# Side-chain preferences at a nanobody–peptidase interface

The target is a peptidase, or possibly one domain of it: MWLNESENELRRDLQSVASDLRWSAVELLRIAEQLRLAGNDVDAHAALRLCDLFQGDEQRLAGYAEEVKAKAISRKPHDPPENDKPRRTGA

The starting binder is a nanobody (VHH) of 125 residues: QVQLVETGGGLVQAGGSLRLSCAASGRISLILMSAWFRQAPGTEREFVALINKNGRTMYADSVKGRFVISRDNDKNMAYLQMNSLKSEDTAIYYCGAVVVLDDDDDDDDDHYLYWGQGTQVTVSS

Computed backbone of the complex, before any changes:
């Protein structure tokens, strides 16, 4: 079973935001270490908590992308543009 | 309160493999994530790999496909399997962990970051 164009766009968007959260979590870990080395334990703790929260959010969004792939989440096909070809020929 | 100890470093020829271990000891309630960073002479410490409490992993682009991070929650261990080693992988490797401490009188849910002393990995060509 294949995904329509709108579903492929949704899956890619979810994966992209999840990727941003993954890399942001790594940056927060690096920032927390710099704050700890500077003796700013309060902000280091906050950065580590955000790191953990972003990893949880990443897992949730990546899970939604998997649900789109599995058709557990679906999206209506968008209307084709007036000047465009049918989305799938021969299907 | 928490001590991390790396083992498994050493000298290896290019193309070879090593497995690093990181043992965490102390009063730990939960290890939220374990990570490996590395530092070569004259460079800043760089991210290598991370594994969180749910088993999700992240890798720096330079090691993706060659390194595998894993963890054993029952033993408070993290591992870095390093395959297809290159001379550019030569560095001191540090394990780090973000933990919640096991404190009987503490209702503090703060997260604490600890690092090991590092283990040398040298890849000869």
């Amino acid at each position: 079973m294949w995904l329509n164009e709108s579903e492929n766009e949704l899956r890619r968007d979810l994966q992209s935001v999840a990727s941003d959260l993954r890399w942001s979590a790594v940056e927060l870990l690096r920032i927390a270490e710099q704050l700890r080395l500077a003796g700013n334990d309060v902000d280091a703790h906050a950065a580590l908590r955000l790191c953990d929260l972003f990893q949880g959010d990443e897992q949730r969004l990546a899970g939604y992308a998997e649900e789109v792939k599995a058709k557990a989440i679906s999206r209506k096909p968008h209307d084709p543009p007036e000047n465009d070809k049918p989305r799938r020929t021969g299907a | 309160q928490v001590q991390l100890v790396e083992t498994g470093g050493g000298l290896v020829q290019a193309g070879g493999s090593l497995r690093l271990s990181c043992a965490a000891s102390g009063r730990i309630s939960l290890i939220l994530m374990s990570a490996w960073f590395r530092q070569a002479p004259g460079t800043e410490r760089e991210f290598v790999a991370l594994i969180n409490k749910n088993g999700r992993t992240m890798y720096a682009d330079s090691v993706k496909g060659r390194f595998v991070i894993s963890r054993d929650n029952d033993k408070n261990m993290a591992y870095l399997q390093m395959n297809s080693l290159k001379s550019e992988d030569t560095a001191i490797y540090y394990c780090g962990a973000v933990v919640v401490l096991d404190d009987d009188d503490d209702d503090d849910d703060d997260h604490y970051l600890y690092w090991g002393q590092g283990t040398q990995v040298t890849v000869s060509s």

Residues are numbered sequentially along each chain, not by an antibody scheme. The site is helical and includes target residues from R22 to R36 and from H45 to A62. It presents hydrophobic side chains (W23, V26, L29, L48) alongside charged and polar ones (R22, E33, H45, R49, D52, Q55, E58, Q59).

Nothing here has been measured, and both the structures and the effects on binding are computed. Each trial makes one or two swaps in the running best, which is initially the starting binder.

## CDR3 and CDR1 near target H45 and C51

Trial 1 makes the swap Y112S in CDR3, where the tyrosine packs against target H45. The variant is expected to be less able to bind the target. No reliable pose emerges, so the reason is an inference: serine is probably too small to replace the ring.

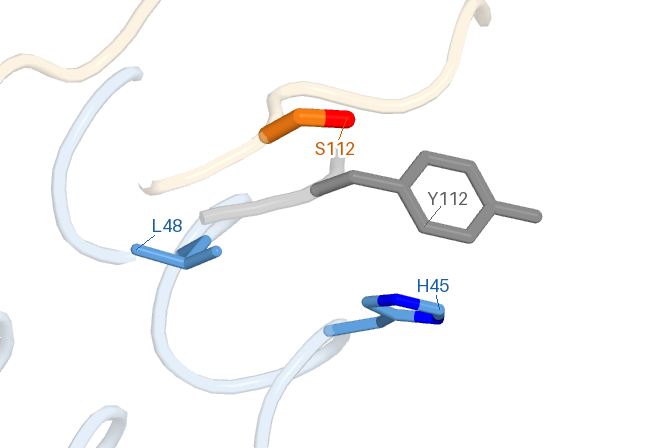
Y112S beside target H45 and L48, with the old side chain gray, the new one orange and the target's residues blue. Here and below, any dashes link polar atoms that lie close in one sampled model; a bond that most other predictions lack is treated as absent in the text.

Trial 2, Y112W, puts a larger ring in place of the same tyrosine at target H45. This variant is predicted to lose affinity. Tryptophan still packs on H45, but binder H111 loses its contact with target D52, suggesting that the extra bulk disturbs the loop.

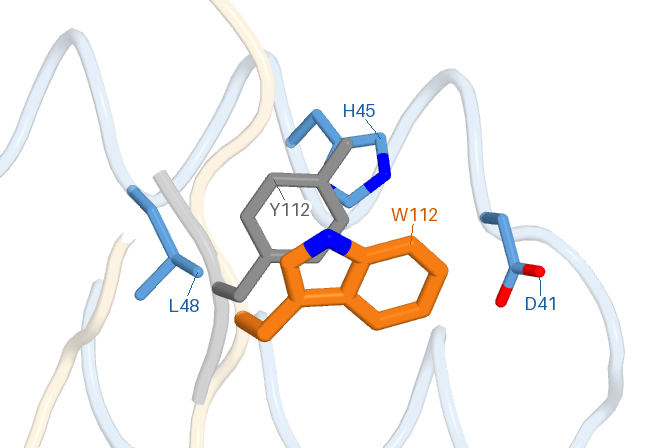
Y112W with target D41, H45 and L48.

Trial 3 combines Y112H, again at target H45, with M33F in CDR1, where methionine lies against target C51 and Q55. The predicted effect on binding is neutral, and neither swap is kept. Binder F33 adds target D52 to the methionine's contacts, whereas H112 only grazes target H45 and L48, and binder N54 stops packing on target Q59. Gains and losses may cancel.

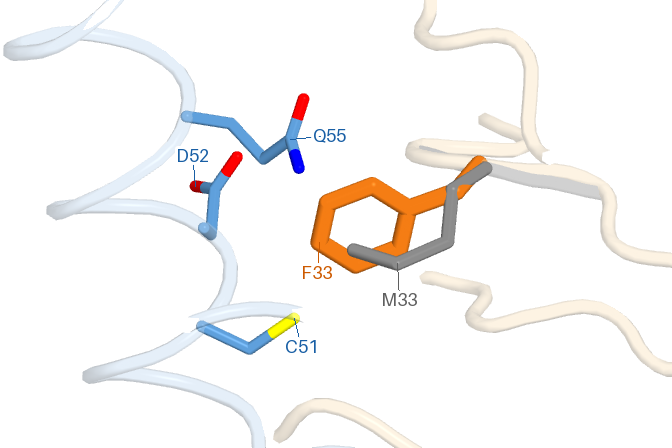
M33F with target C51, D52 and Q55.

## The CDR2 edge at target E58 and Q59

Trial 4 pairs R56K with L113M. Binder R56, in CDR2, forms a salt bridge with target E58 and packs on E58 and Q59, although it lies near the like charge of target R22. Binder L113, in CDR3, touches target L29, E33 and L48. With these swaps, the modelled binder appears to bind less tightly. It has no dependable pose, and although both swaps look conservative, either could be responsible.

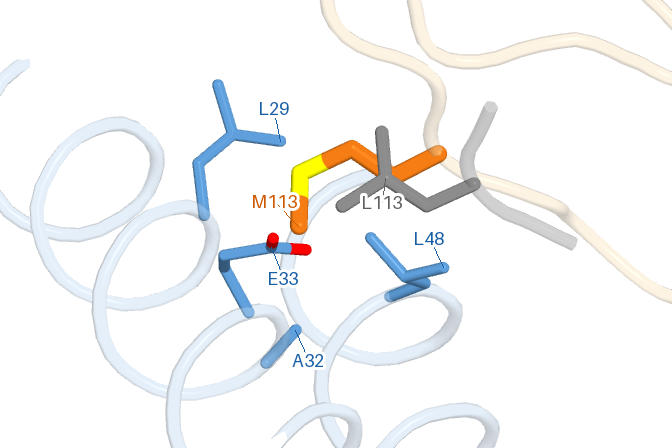
L113M with target L29, A32, E33 and L48.

Trial 5 makes N54Q and M58I in CDR2. The asparagine hydrogen-bonds to target Q59, and the methionine rests on target R22, W23 and V26. Compared with the running best, the pair produces equivalent predicted binding and is not retained. Isoleucine covers the same patch, Q54 only brushes target Q59, and binder H111 loses target D52. The hydrogen bond may be worth little, or the isoleucine may offset its loss.

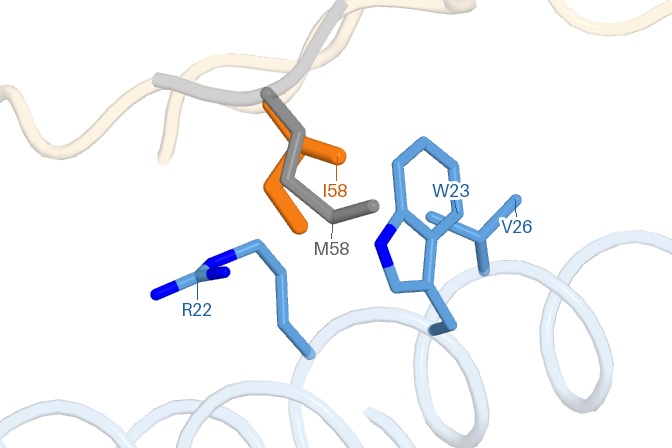
M58I with target R22, W23 and V26.

Trial 6 combines M33Q, at target C51 and Q55, with R56K, at the salt bridge to target E58. The variant is predicted to bind less well, and it cannot be placed with confidence. Both lysine variants share this result, hinting that positive charge alone does not replace arginine, though neither isolates the swap.

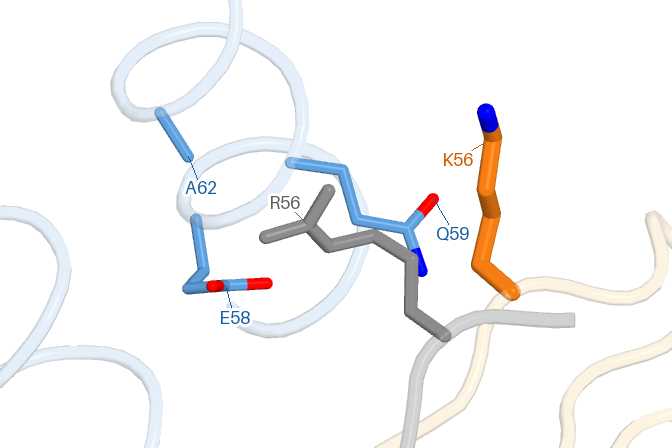
R56K with target E58, Q59 and A62.

## The patches around target L48 and W23

Trial 7 makes H111F in CDR3, where histidine packs on target L48, R49 and D52. The variant is predicted to gain affinity and becomes the running best. Phenylalanine touches the same residues, and binder N52 gains a hydrogen bond to target Q55. A less polar, slightly larger ring probably suits the leucine and the aliphatic stem of the arginine.

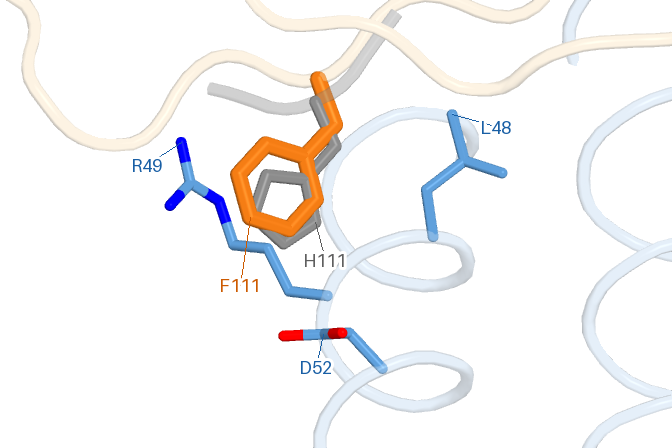
H111F with target L48, R49 and D52.

Trial 8 pairs M58I with D109E. In the running best, binder M58 touches target R22 and V26, while binder D109, in CDR3, makes a salt bridge and a backbone hydrogen bond with target R49. The computed effect on binding is favorable, and both swaps are carried forward. Binder I58 adds target W23, and binder F111 gains a backbone hydrogen bond to target H45, but E109 has no persistent contact. Better hydrophobic packing or a resettled CDR3 could explain the gain, which cannot be assigned to either swap.

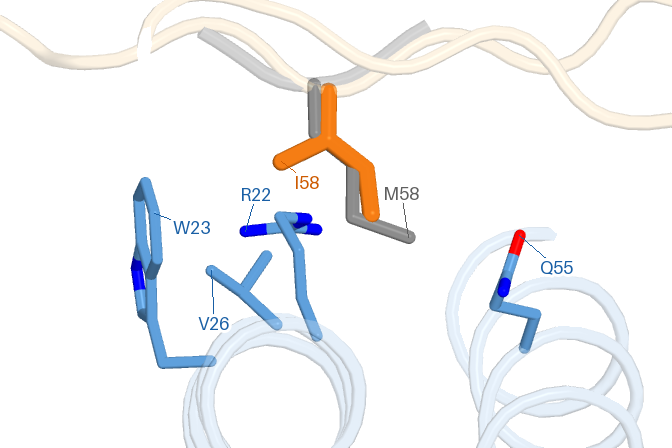
M58I with target R22, W23, V26 and Q55.

Trial 9, Y112D, replaces the ring on target H45 with a short acid. With this swap, the binder is predicted to bind far less tightly. Aspartate only skims target L48, and the binder also loses the bond from N52 to target Q55 and the packing of F111 on target D52. The tyrosine may therefore help seat the binder beyond its own contact.

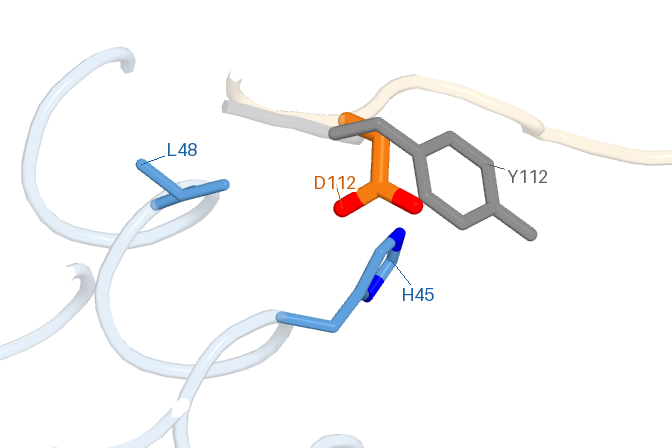
Y112D with target H45 and L48.

Trial 10 makes I58F, at target R22, W23 and V26, together with Y112G, at target H45. Against the running best, the pair produces much looser predicted binding. Binder F58 leaves target W23 and V26 to lie on R22, Q55 and E58, and G112 scarcely reaches target L48. Binder F111 loses target D52, while N54 gains a hydrogen bond to target Q59. Each swap gives up packing, so both may contribute.

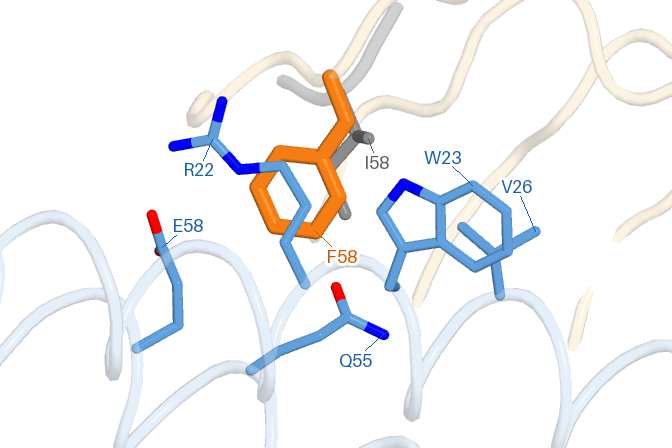
I58F with target R22, W23, V26, Q55 and E58.

## CDR1 and CDR2 around target D52 and Q55

Trial 11 combines L50I and R56P in CDR2. The leucine lightly touches target L29 and Q55, and the arginine pairs with target E58. The variant is expected to be far less able to bind. Binder I50 packs on target L29, but P56 keeps only target Q59. Binder K53 also loses its salt bridge to target D52, which binder N52 now hydrogen-bonds. The lost ion pairs, perhaps following from proline's constraint on the backbone, are a plausible cause.

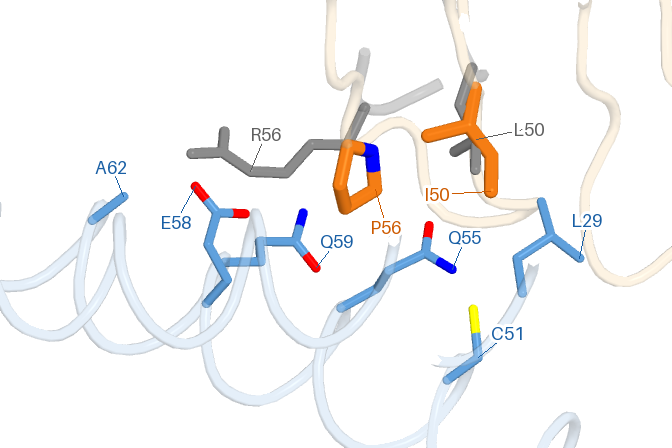
R56P and L50I with target L29, C51, Q55, E58, Q59 and A62.

Trial 12 makes L32V in CDR1, where leucine has no lasting target contact, and Y59M in CDR2, where tyrosine grazes target W23. The variant is expected to gain affinity, and both swaps enter the running best. Binder V32 packs on target D52, while M59 remains marginal at target W23. The new contact suggests that a compact, branched side chain fits here, but the swaps are not tested separately.

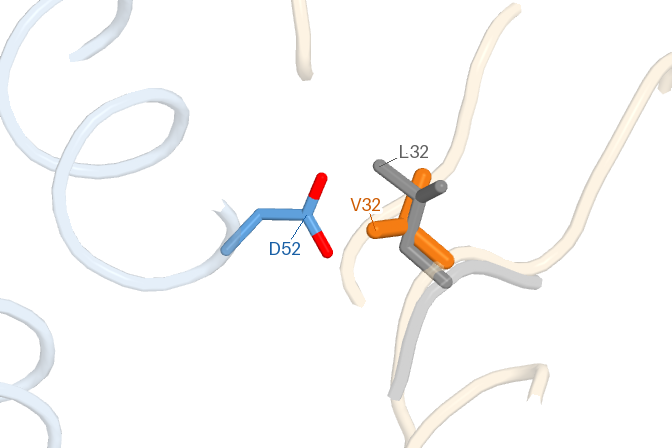
L32V with target D52.

Trial 13 pairs N52T with F111Y. Binder N52 hydrogen-bonds to target Q55, while binder F111 packs on target L48, R49 and D52 and bonds through its backbone to H45. The predicted effect is strongly unfavorable. Tyrosine keeps the ring's contacts and adds a hydrogen bond to target D52, whereas threonine merely packs on target Q55. The lost asparagine bond is thus the likelier cause.

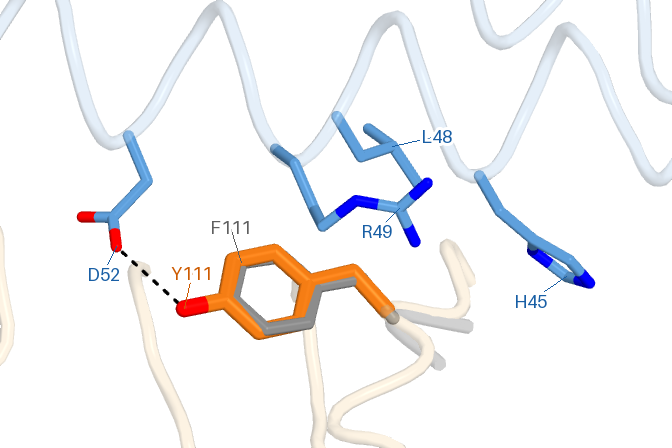
F111Y with target H45, L48, R49 and D52.

Trial 14 makes N52Y, again at target Q55, and E109Q, where the running best now has a backbone hydrogen bond to target R49. With these swaps, the modelled binder appears to bind much less tightly. Binder Y52 packs on target Q55 without bonding to it, and Q109 has no stable contact, although binder N54 gains a hydrogen bond to target Q59. Both replacements of binder N52 accompany large losses, which suggests that its small amide matters.

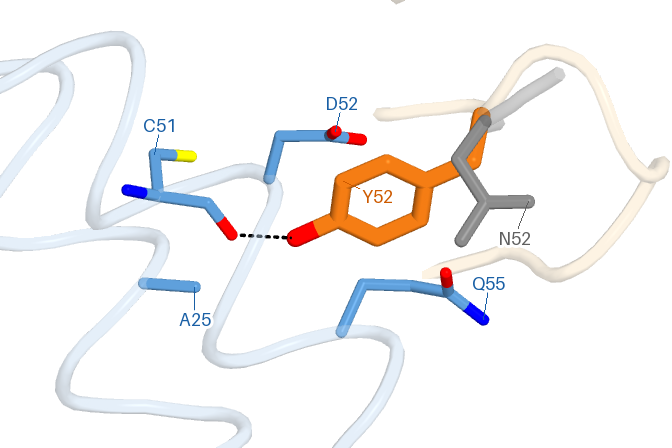
N52Y with target A25, C51, D52 and Q55.

Trial 15 combines V32I, at target D52, with R56L, at target E58 and Q59. Relative to the running best, the pair produces looser computed binding. Binder I32 keeps the valine's contact, L56 packs on target Q55, E58 and Q59, and binder M33 gains target Q55. This packing, and the removal of a like charge near target R22, apparently do not repay the lost salt bridge, although isoleucine may share the cost.

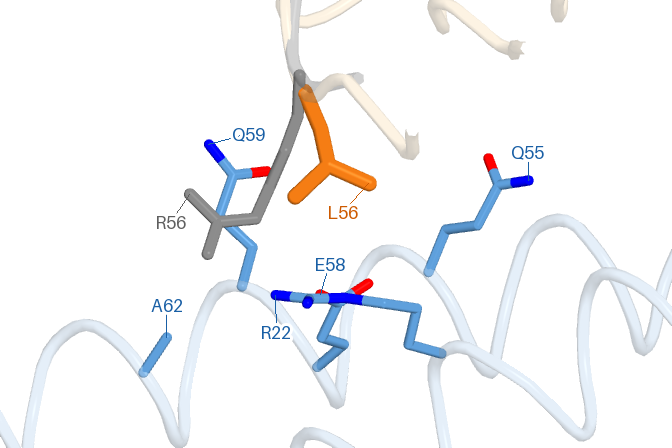
R56L with target R22, Q55, E58, Q59 and A62.

## CDR3 at target R49 and the CDR2 face

Trial 16 restores starting residues through E109D and F111H. The glutamate's backbone bonds to target R49, and the phenylalanine engages target H45, L48, R49 and D52. The variant is expected to be less able to bind. Binder D109 holds no contact, and H111 keeps the packing but trades the backbone bond to target H45 for a hydrogen bond to D52. Binder N54 also bonds to target Q59. As in trial 7, histidine seems the poorer ring for this patch.

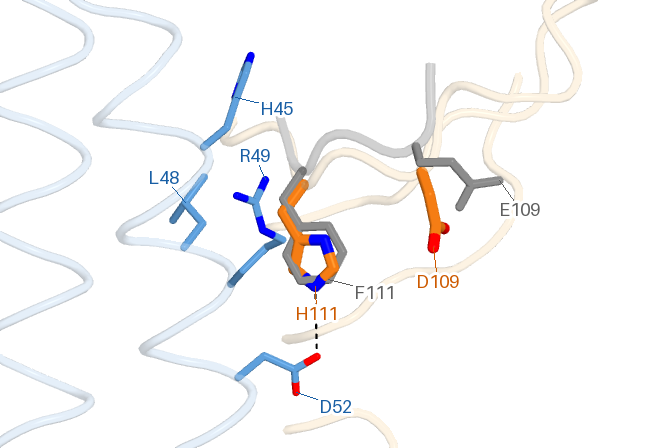
F111H and E109D with target H45, L48, R49 and D52.

Trial 17 makes E109D and F111Y, replacing the same residues at target R49 and the patch around L48. The variant is predicted to match the affinity of the running best, which stays unchanged. Both backbone bonds survive, and Y111 keeps the packing while hydrogen-bonding to target D52. Only binder position 111 differs from trial 16, so tyrosine is favored over histidine, perhaps for its six-membered ring. Its tolerance here also implicates N52T in trial 13.

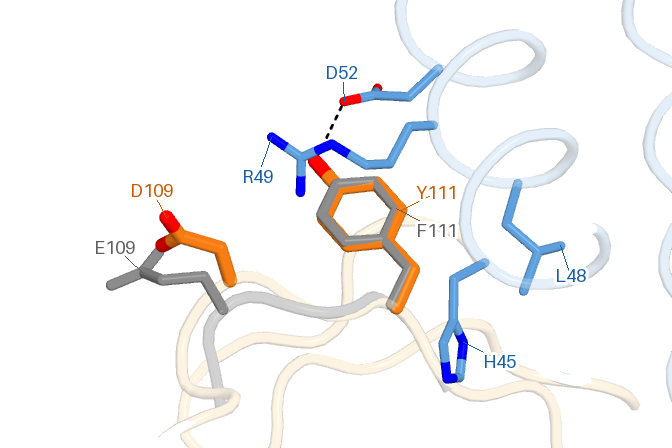
F111Y and E109D with target H45, L48, R49 and D52.

Trial 18 pairs I58F, at target R22, W23 and V26, with F111H, at target H45, L48, R49 and D52. The modelled effect on binding is unfavorable. Binder F58 exchanges target W23 for Q55, and H111 again trades its bond to target H45 for one to D52. Binder M33 loses target D52, while N54 packs on and bonds to target Q59. The added polar contacts seem not to compensate for a poorer fit at either or both patches.

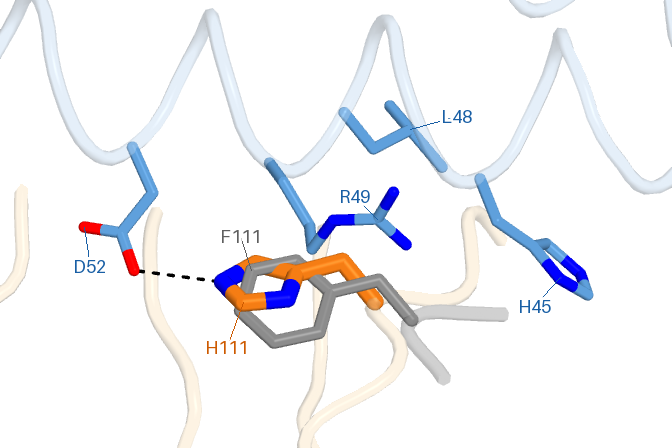
F111H with target H45, L48, R49 and D52.

Trial 19 makes L50E and K53P in CDR2. The leucine sits loosely against target L29 and Q55, and the lysine forms a salt bridge with target D52. With these swaps, the binder is predicted to bind far less tightly. No trustworthy pose is found. An acid near a hydrophobic surface, a missing ion pair and a constrained backbone are all possible causes.

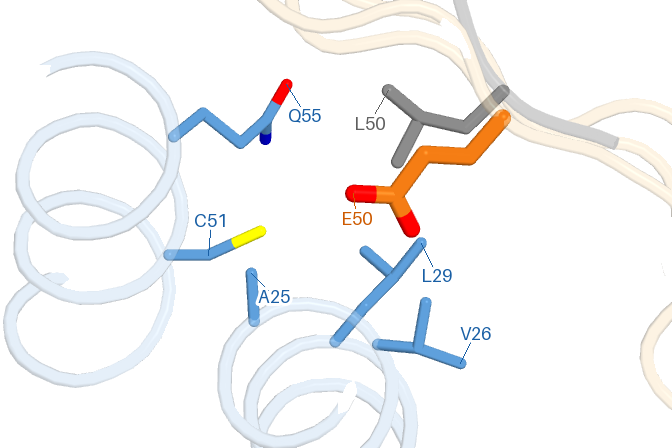
L50E, with the variant laid onto the earlier design's pose, beside target A25, V26, L29, C51 and Q55.

## The assembled interface

The best design overall comes from trial 12 and carries L32V, M58I, Y59M, D109E and H111F. Its interface is modelled with confidence, and it is predicted to bind far better than the starting binder.

Its sequence is: QVQLVETGGGLVQAGGSLRLSCAASGRISLIVMSAWFRQAPGTEREFVALINKNGRTIMADSVKGRFVISRDNDKNMAYLQMNSLKSEDTAIYYCGAVVVLDDDDDDDEDFYLYWGQGTQVTVSS

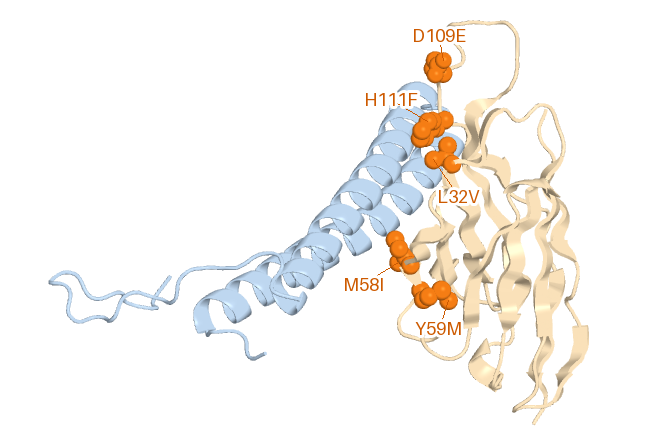
The whole final complex, with the target pale blue, the binder pale orange and the side chains that differ from the start as orange spheres.

## What the target wants from a binder

Around target H45, L48 and R49, the predictions favor phenylalanine at binder position 111, with tyrosine apparently tolerated, and tyrosine at 112. These positions have the clearest evidence, from single swaps. Paired swaps suggest an aliphatic residue such as isoleucine at binder 58, over target W23 and V26, and valine at binder 32, against target D52. Either acid appears acceptable at binder 109.

Among the polar contacts, the predictions favor keeping binder N52 for target Q55, K53 for target D52 and R56 for target E58, although none is changed alone. Binder F37, F47, V98, D110 and W115 also contact the target but remain untested, and M33 and L113 stay without any replacement proving better.

The predictions weigh against small, acidic or oversized residues at binder 112 and against histidine at 111. Less certainly, they disfavor phenylalanine at binder 58, glutamate at 50 and proline at 53 or 56. Added contacts are no guarantee of tighter predicted binding, especially when they come at the cost of existing packing or a salt bridge.